Fitting a helical minibinder to a heavy metal RND transporter

How can one small protein grip both a greasy helix and a set of strands where nonpolar side chains sit beside lysines? That is the problem posed by this site on a heavy metal RND transporter from Rhodospirillaceae. Structures and outcomes alike are computed, and no assay stands behind them.

The target sequence, possibly one domain of the protein: MRYPFQRRFATLLAICTLTIMAAGSAHADPKDYRFEAVQAHVKAAGDTVVALRLIHIPDNKPVTDAVIFGSKMEMPMAGMAPMATKVAALKSTTPGEYRFQTDLSDGGSWTLTVSAKVQGETGTVSGSVPFIAMK

The starting binder: DLERIIRILEKIQNILFLIEVFLDAIEFYRRQYEEYKRNNGDEDYAKPYKDKYDYYQSKLQEGQELLRDAIDDLIDAIDELLA

The binder has two helices. The first runs from the target's helix across its strands, while the end of the second lies against that same target helix. Each variant is built on the best design so far, the incumbent, and compared with it.

We begin with A25L and I78L, which together lower predicted affinity. Binder Ala25 rests on target Phe69, and binder Ile78 on target Ala10, Leu13 and Ala14. The variant has no reliable placement, so we cannot tell whether added bulk at one site or altered branching at the other is responsible. The starting design stays.

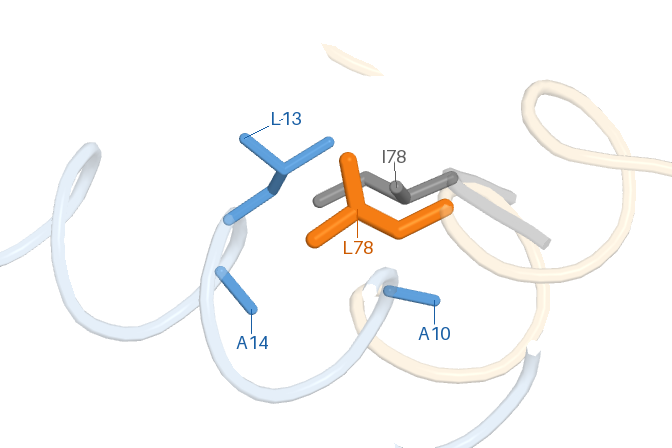
I78L, laid onto the earlier design's pose, beside target Ala10, Leu13 and Ala14, with the old side chain gray, the new one orange and target residues blue. Each close-up shows one of several predicted models, with close polar atoms joined by dashes; the description keeps to bonds found in a majority of the models.

With E20D, predicted affinity is essentially unchanged. On the binder's first helix, Glu20 lies along target Lys117 and forms a salt bridge with it. The shorter aspartate loses the packing but keeps the bridge, perhaps the more useful part. Glutamate remains.

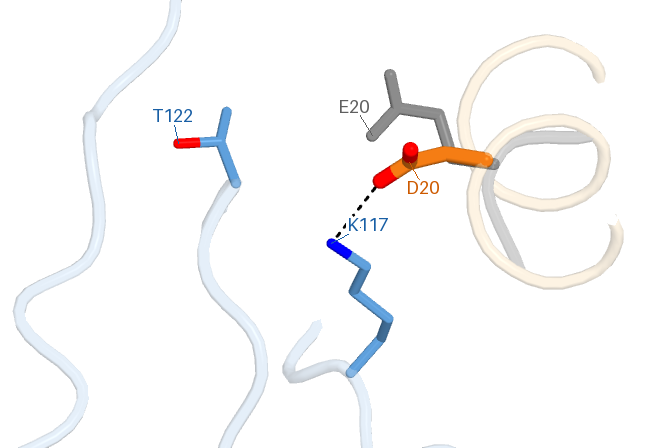
E20D with target Lys117 and Thr122.

Pairing L9F with F28Q is predicted to diminish binding. In the incumbent's first helix, Leu9 touches target Thr17 and Met21, and Phe28 covers target Gly70, Ser71 and Ser115. Glutamine would give up a flat cover for those small residues, but the model cannot settle on a pose, and either substitution could be at fault. Both are dropped.

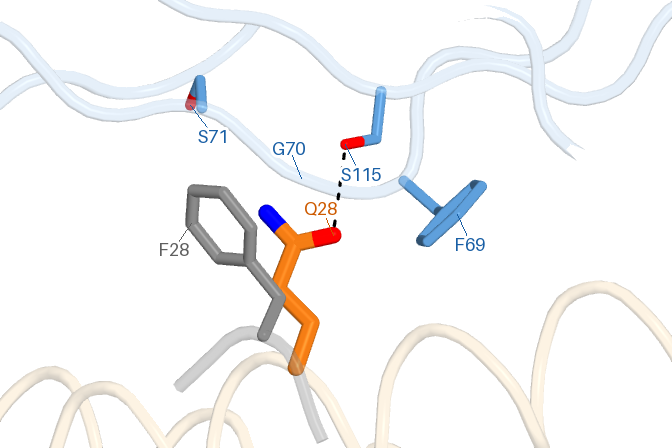
F28Q with target Phe69, Gly70, Ser71 and Ser115.

For V21M, I75R and L82V together, predicted affinity is lower. Binder Val21 sits against target Val67 and Lys117, while binder Ile75 meets target Arg7 and Thr11, and binder Leu82 meets target Phe9. A new arginine beside Arg7 might be repelled, but three contacts change at once and no dependable pose emerges. The incumbent holds.

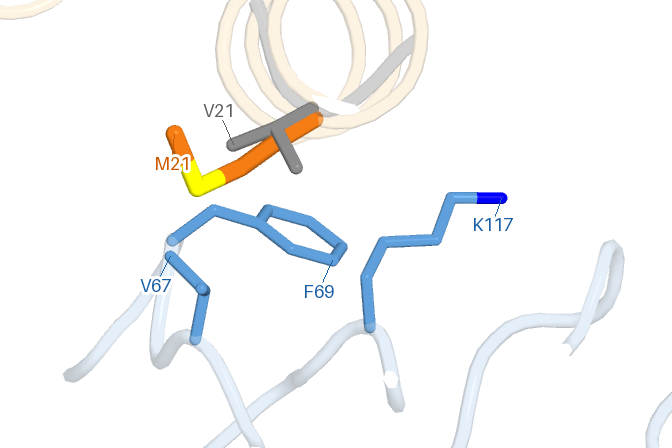
V21M, laid onto the earlier design's pose, with target Val67, Phe69 and Lys117.

The combination of A25G and P48F is predicted to boost binding. Glycine all but gives up the binder's contact with target Phe69. On the second helix, where Pro48 had no consistent partner, Phe48 reaches target Lys86. Binder Tyr56 now packs against Phe69 and hydrogen-bonds to its backbone, and binder Tyr36 meets target Ala84. Removing a methyl group or a helix-distorting proline may let the binder settle differently. Both substitutions carry forward.

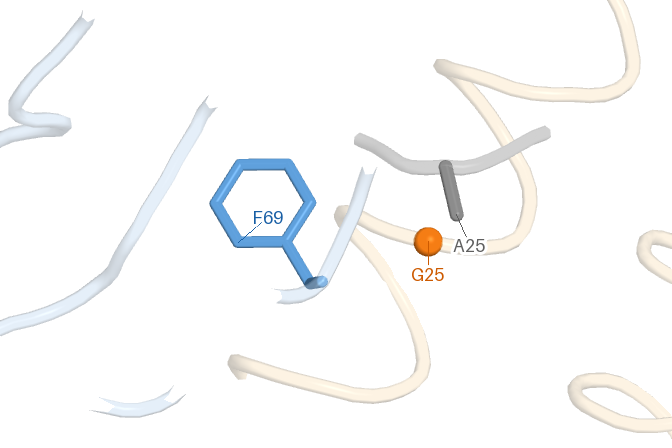
A25G with target Phe69.

Predicted affinity is higher again with D24S and D79E. Binder Ser24 keeps the aspartate's contact with target Phe69 but loses its salt bridge to Lys117. Near the binder's end, Asp79 has no stable contact in the incumbent, whereas the longer Glu79 touches target Ala10 and engages Arg7 through packing, a salt bridge and a backbone hydrogen bond. Extra reach plausibly helps, though the effects cannot be separated. This becomes the incumbent.

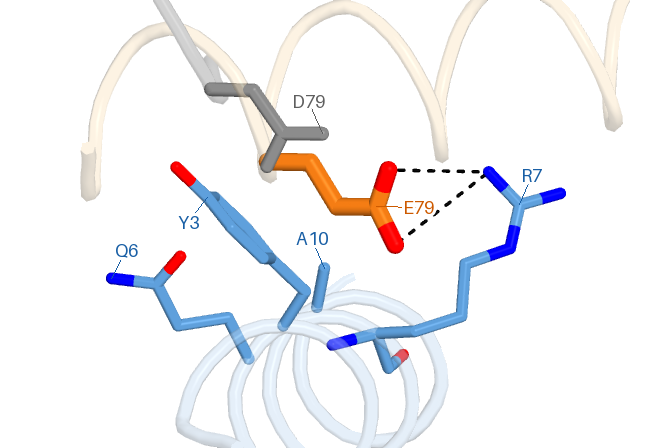
D79E with target Tyr3, Gln6, Arg7 and Ala10.

I75V leaves predicted affinity about level. Binder Val75 retains the isoleucine's contacts with target Arg7 and Thr11 and adds Ala10, while binder Glu79 loses its hydrogen bond to the Arg7 backbone. Either branched side chain seems adequate, and isoleucine stays.

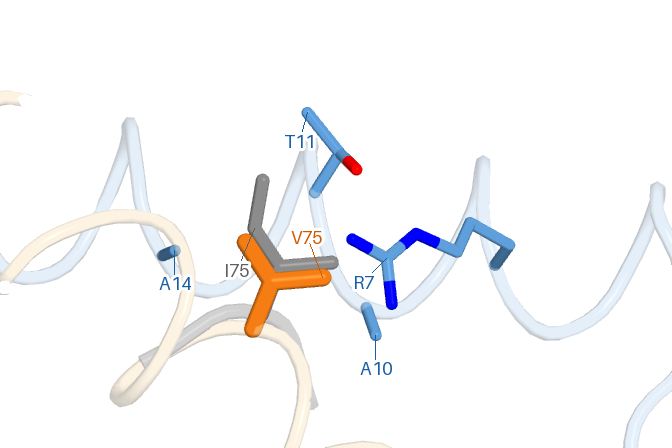
I75V with target Arg7, Ala10, Thr11 and Ala14.

L18Y is predicted to boost binding. Leu18, on the binder's first helix, makes no lasting contact, but tyrosine reaches target Val67. Its ring probably extends the nonpolar patch that binder Phe17 and Val21 form around that valine. We keep it.

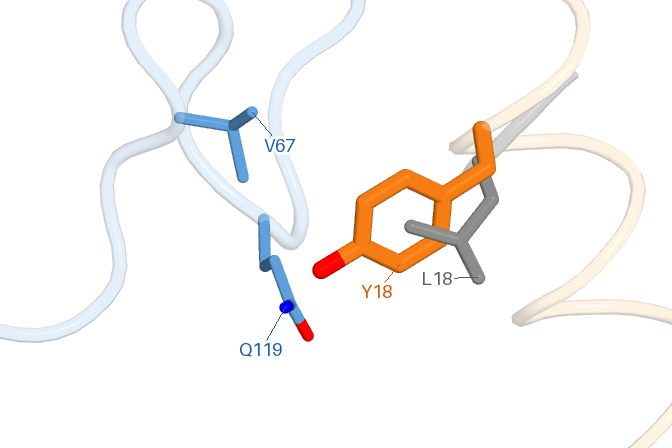
L18Y with target Val67 and Gln119.

Next door, F17N makes predicted affinity far lower. Binder Phe17 spans target Val67, Lys117, Val118 and Gln119, and with asparagine the model finds no convincing arrangement. A small amide presumably cannot replace that broad nonpolar surface, which marks the ring as a likely anchor. Phenylalanine stays.

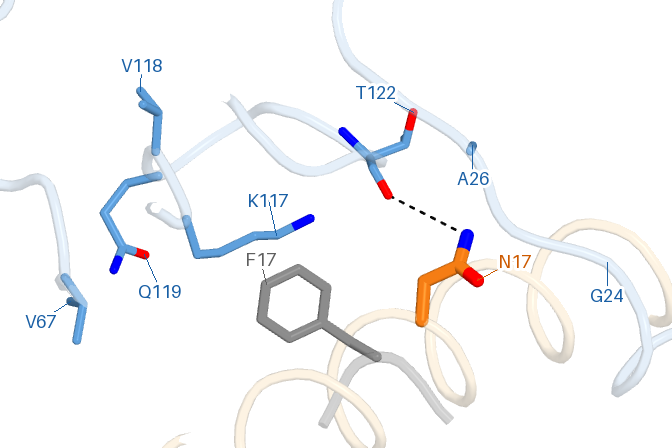
F17N with target Val67, Lys117, Val118, Gln119 and other nearby residues.

Predicted affinity hardly moves with L9E. Binder Leu9 packs against target Thr17 and Met21. Glutamate hydrogen-bonds to the threonine and lays its carbon chain against target Leu18 and Met21, apparently an even trade. The incumbent is unchanged.

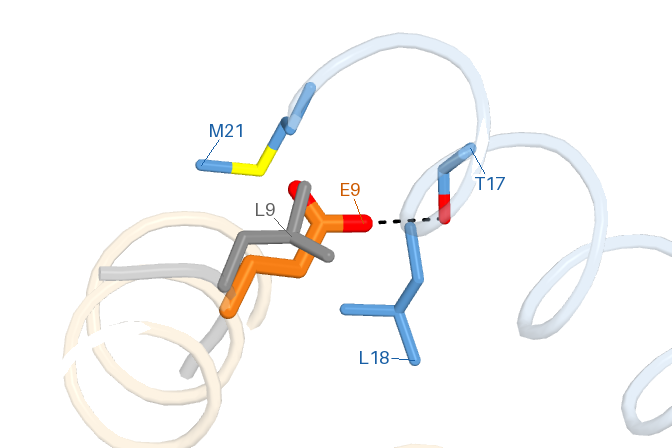
L9E with target Thr17, Leu18 and Met21.

I71W also makes little difference to predicted binding. On the binder's second helix, Ile71 only grazes target Leu18, while tryptophan covers Ala14, Ile15 and Leu18. Binder Leu9 gains a contact too, but binder Leu74, Ile78 and Asn39 lose theirs with target Leu18, Leu13 and Ala81, respectively. The large ring seems merely to redistribute packing, and it is not retained.

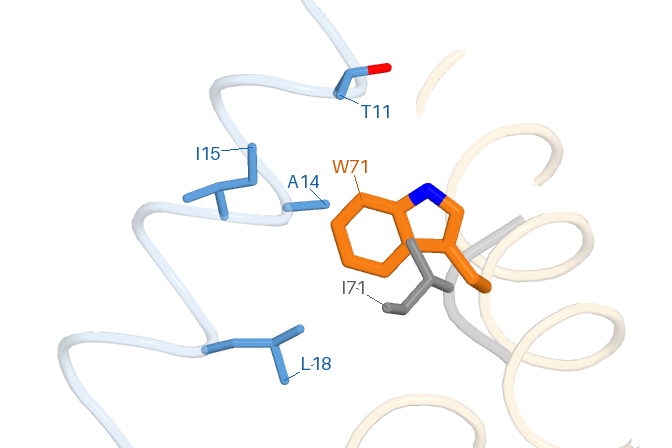
I71W with target Thr11, Ala14, Ile15 and Leu18.

With Y45M, predicted affinity is higher. Tyr45, early in the binder's second helix, has no regular partner, whereas methionine lies along the target loop at Ala84, Thr85 and Lys86. A flexible chain may follow this loop better than a rigid ring. Although binder Asn39 loses contact with target Ala81, methionine joins the incumbent.

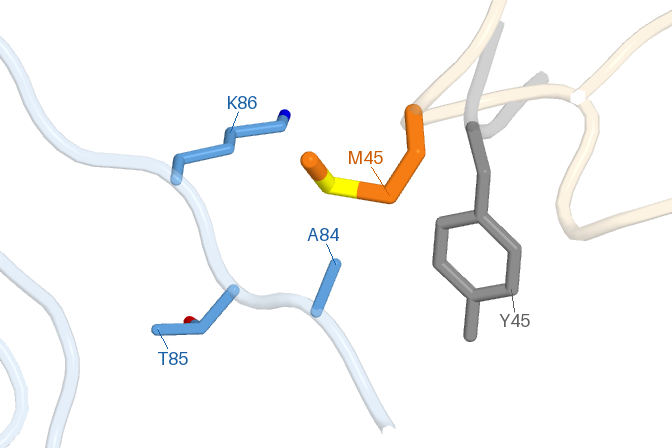
Y45M with target Ala84, Thr85 and Lys86.

Q13M has no appreciable effect on predicted affinity. Both side chains pack against target Met21 from the binder's first helix, suggesting that similar length matters more here than polarity. We stay with glutamine.

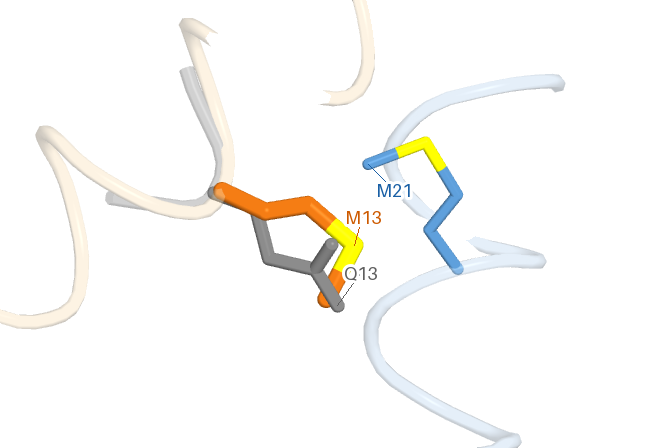
Q13M with target Met21.

Together, E20Y, Q32D and M45W are predicted to diminish binding sharply. Binder Tyr20 loses the salt bridge to target Lys117 but still packs there, and adds packing and a backbone hydrogen bond with target Thr122. Binder Asp32 forms a salt bridge with target Lys72, which glutamine only brushed, and Trp45 touches the same loop residues as methionine. The lost charge pair or the bulkier ring may be costly, but the contacts do not explain so large a drop. None is kept.

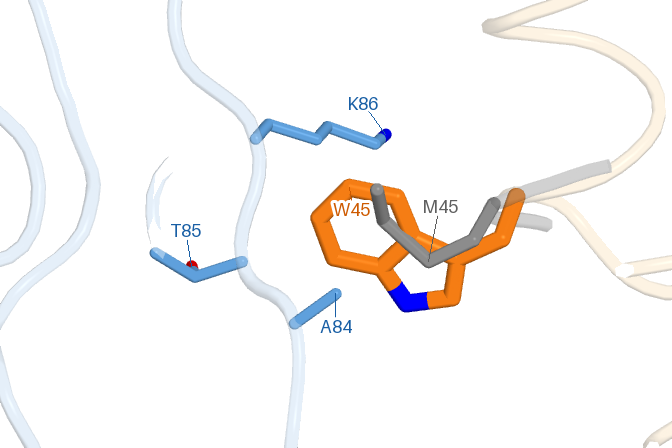
M45W with target Ala84, Thr85 and Lys86.

Combining L9E, Q32L and N40Y gives higher predicted affinity. Binder Glu9 again hydrogen-bonds to target Thr17. Further along the first helix, Leu32 packs against target Lys72, and Tyr40 reaches target Ala81 and Pro82, where asparagine had no firm contact. Binder Phe28 also picks up target Ser115. Since L9E alone was neutral, the gain probably involves the new packing at 32, 40 or both. All three carry forward.

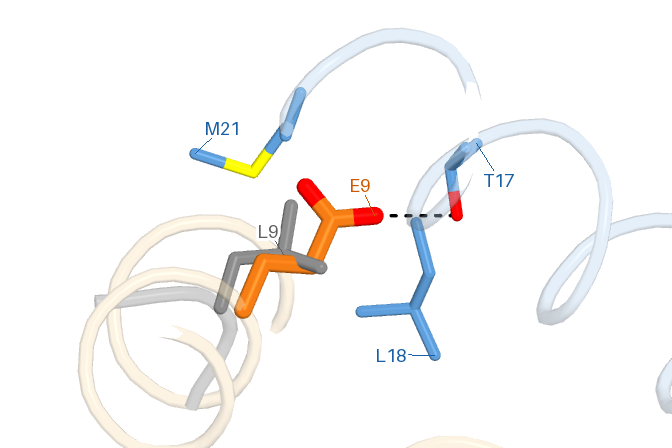
L9E with target Thr17, Leu18 and Met21.

F48Q leaves predicted affinity much the same. Glutamine scarcely reaches target Lys86, against which binder Phe48 packs, and binder Met45 loses that contact too. Meanwhile binder Lys52 gains a hydrogen bond to the backbone of target Val87, which may compensate. The ring appears dispensable, but the incumbent stands.

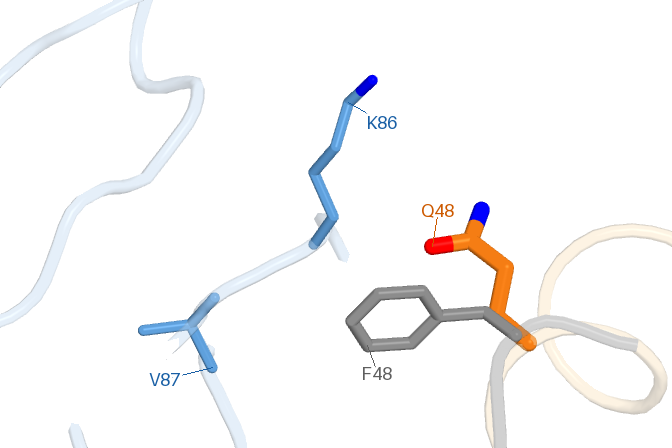
F48Q with target Lys86 and Val87.

The best design overall carries L9E, L18Y, D24S, A25G, Q32L, N40Y, Y45M, P48F and D79E. Its predicted affinity is far higher than at the start, and its interface is modelled with confidence.

Its sequence: DLERIIRIEEKIQNILFYIEVFLSGIEFYRRLYEEYKRNYGDEDMAKFYKDKYDYYQSKLQEGQELLRDAIDDLIDAIEELLA

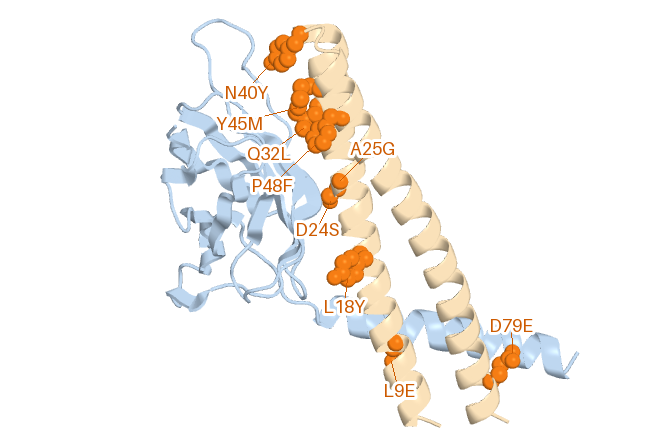
The whole final complex, with the target pale blue, the binder pale orange and side chains that differ from the start as orange spheres.

So what does this target want? On the strands, the predictions favor nonpolar cover around target Val67 and Lys117, from binder Phe17 above all, supported by Tyr18 and Val21. An acid at binder position 20 pairs with that lysine. Around target Phe69, the best design has small residues at 24 and 25, flanked by rings at 28, 29 and 56. Toward target Lys72 and the loop from Ala81 to Lys86, the predictions favor flexible methionine at 45 and, as part of a combination, leucine at 32 and tyrosine at 40.

Along the target's helix, the favored design uses aliphatic side chains at binder positions 12, 74, 75, 78 and 82, with acids at 76 and 79 facing target Arg7. Binder positions 9, 13, 48 and 71 tolerate the alternatives tried alone. The clearest thing to avoid is a small polar replacement for Phe17. Leucine at 25, glutamine at 28, arginine at 75 and loss of the acid at 20 deserve caution, although each was tried only alongside other substitutions.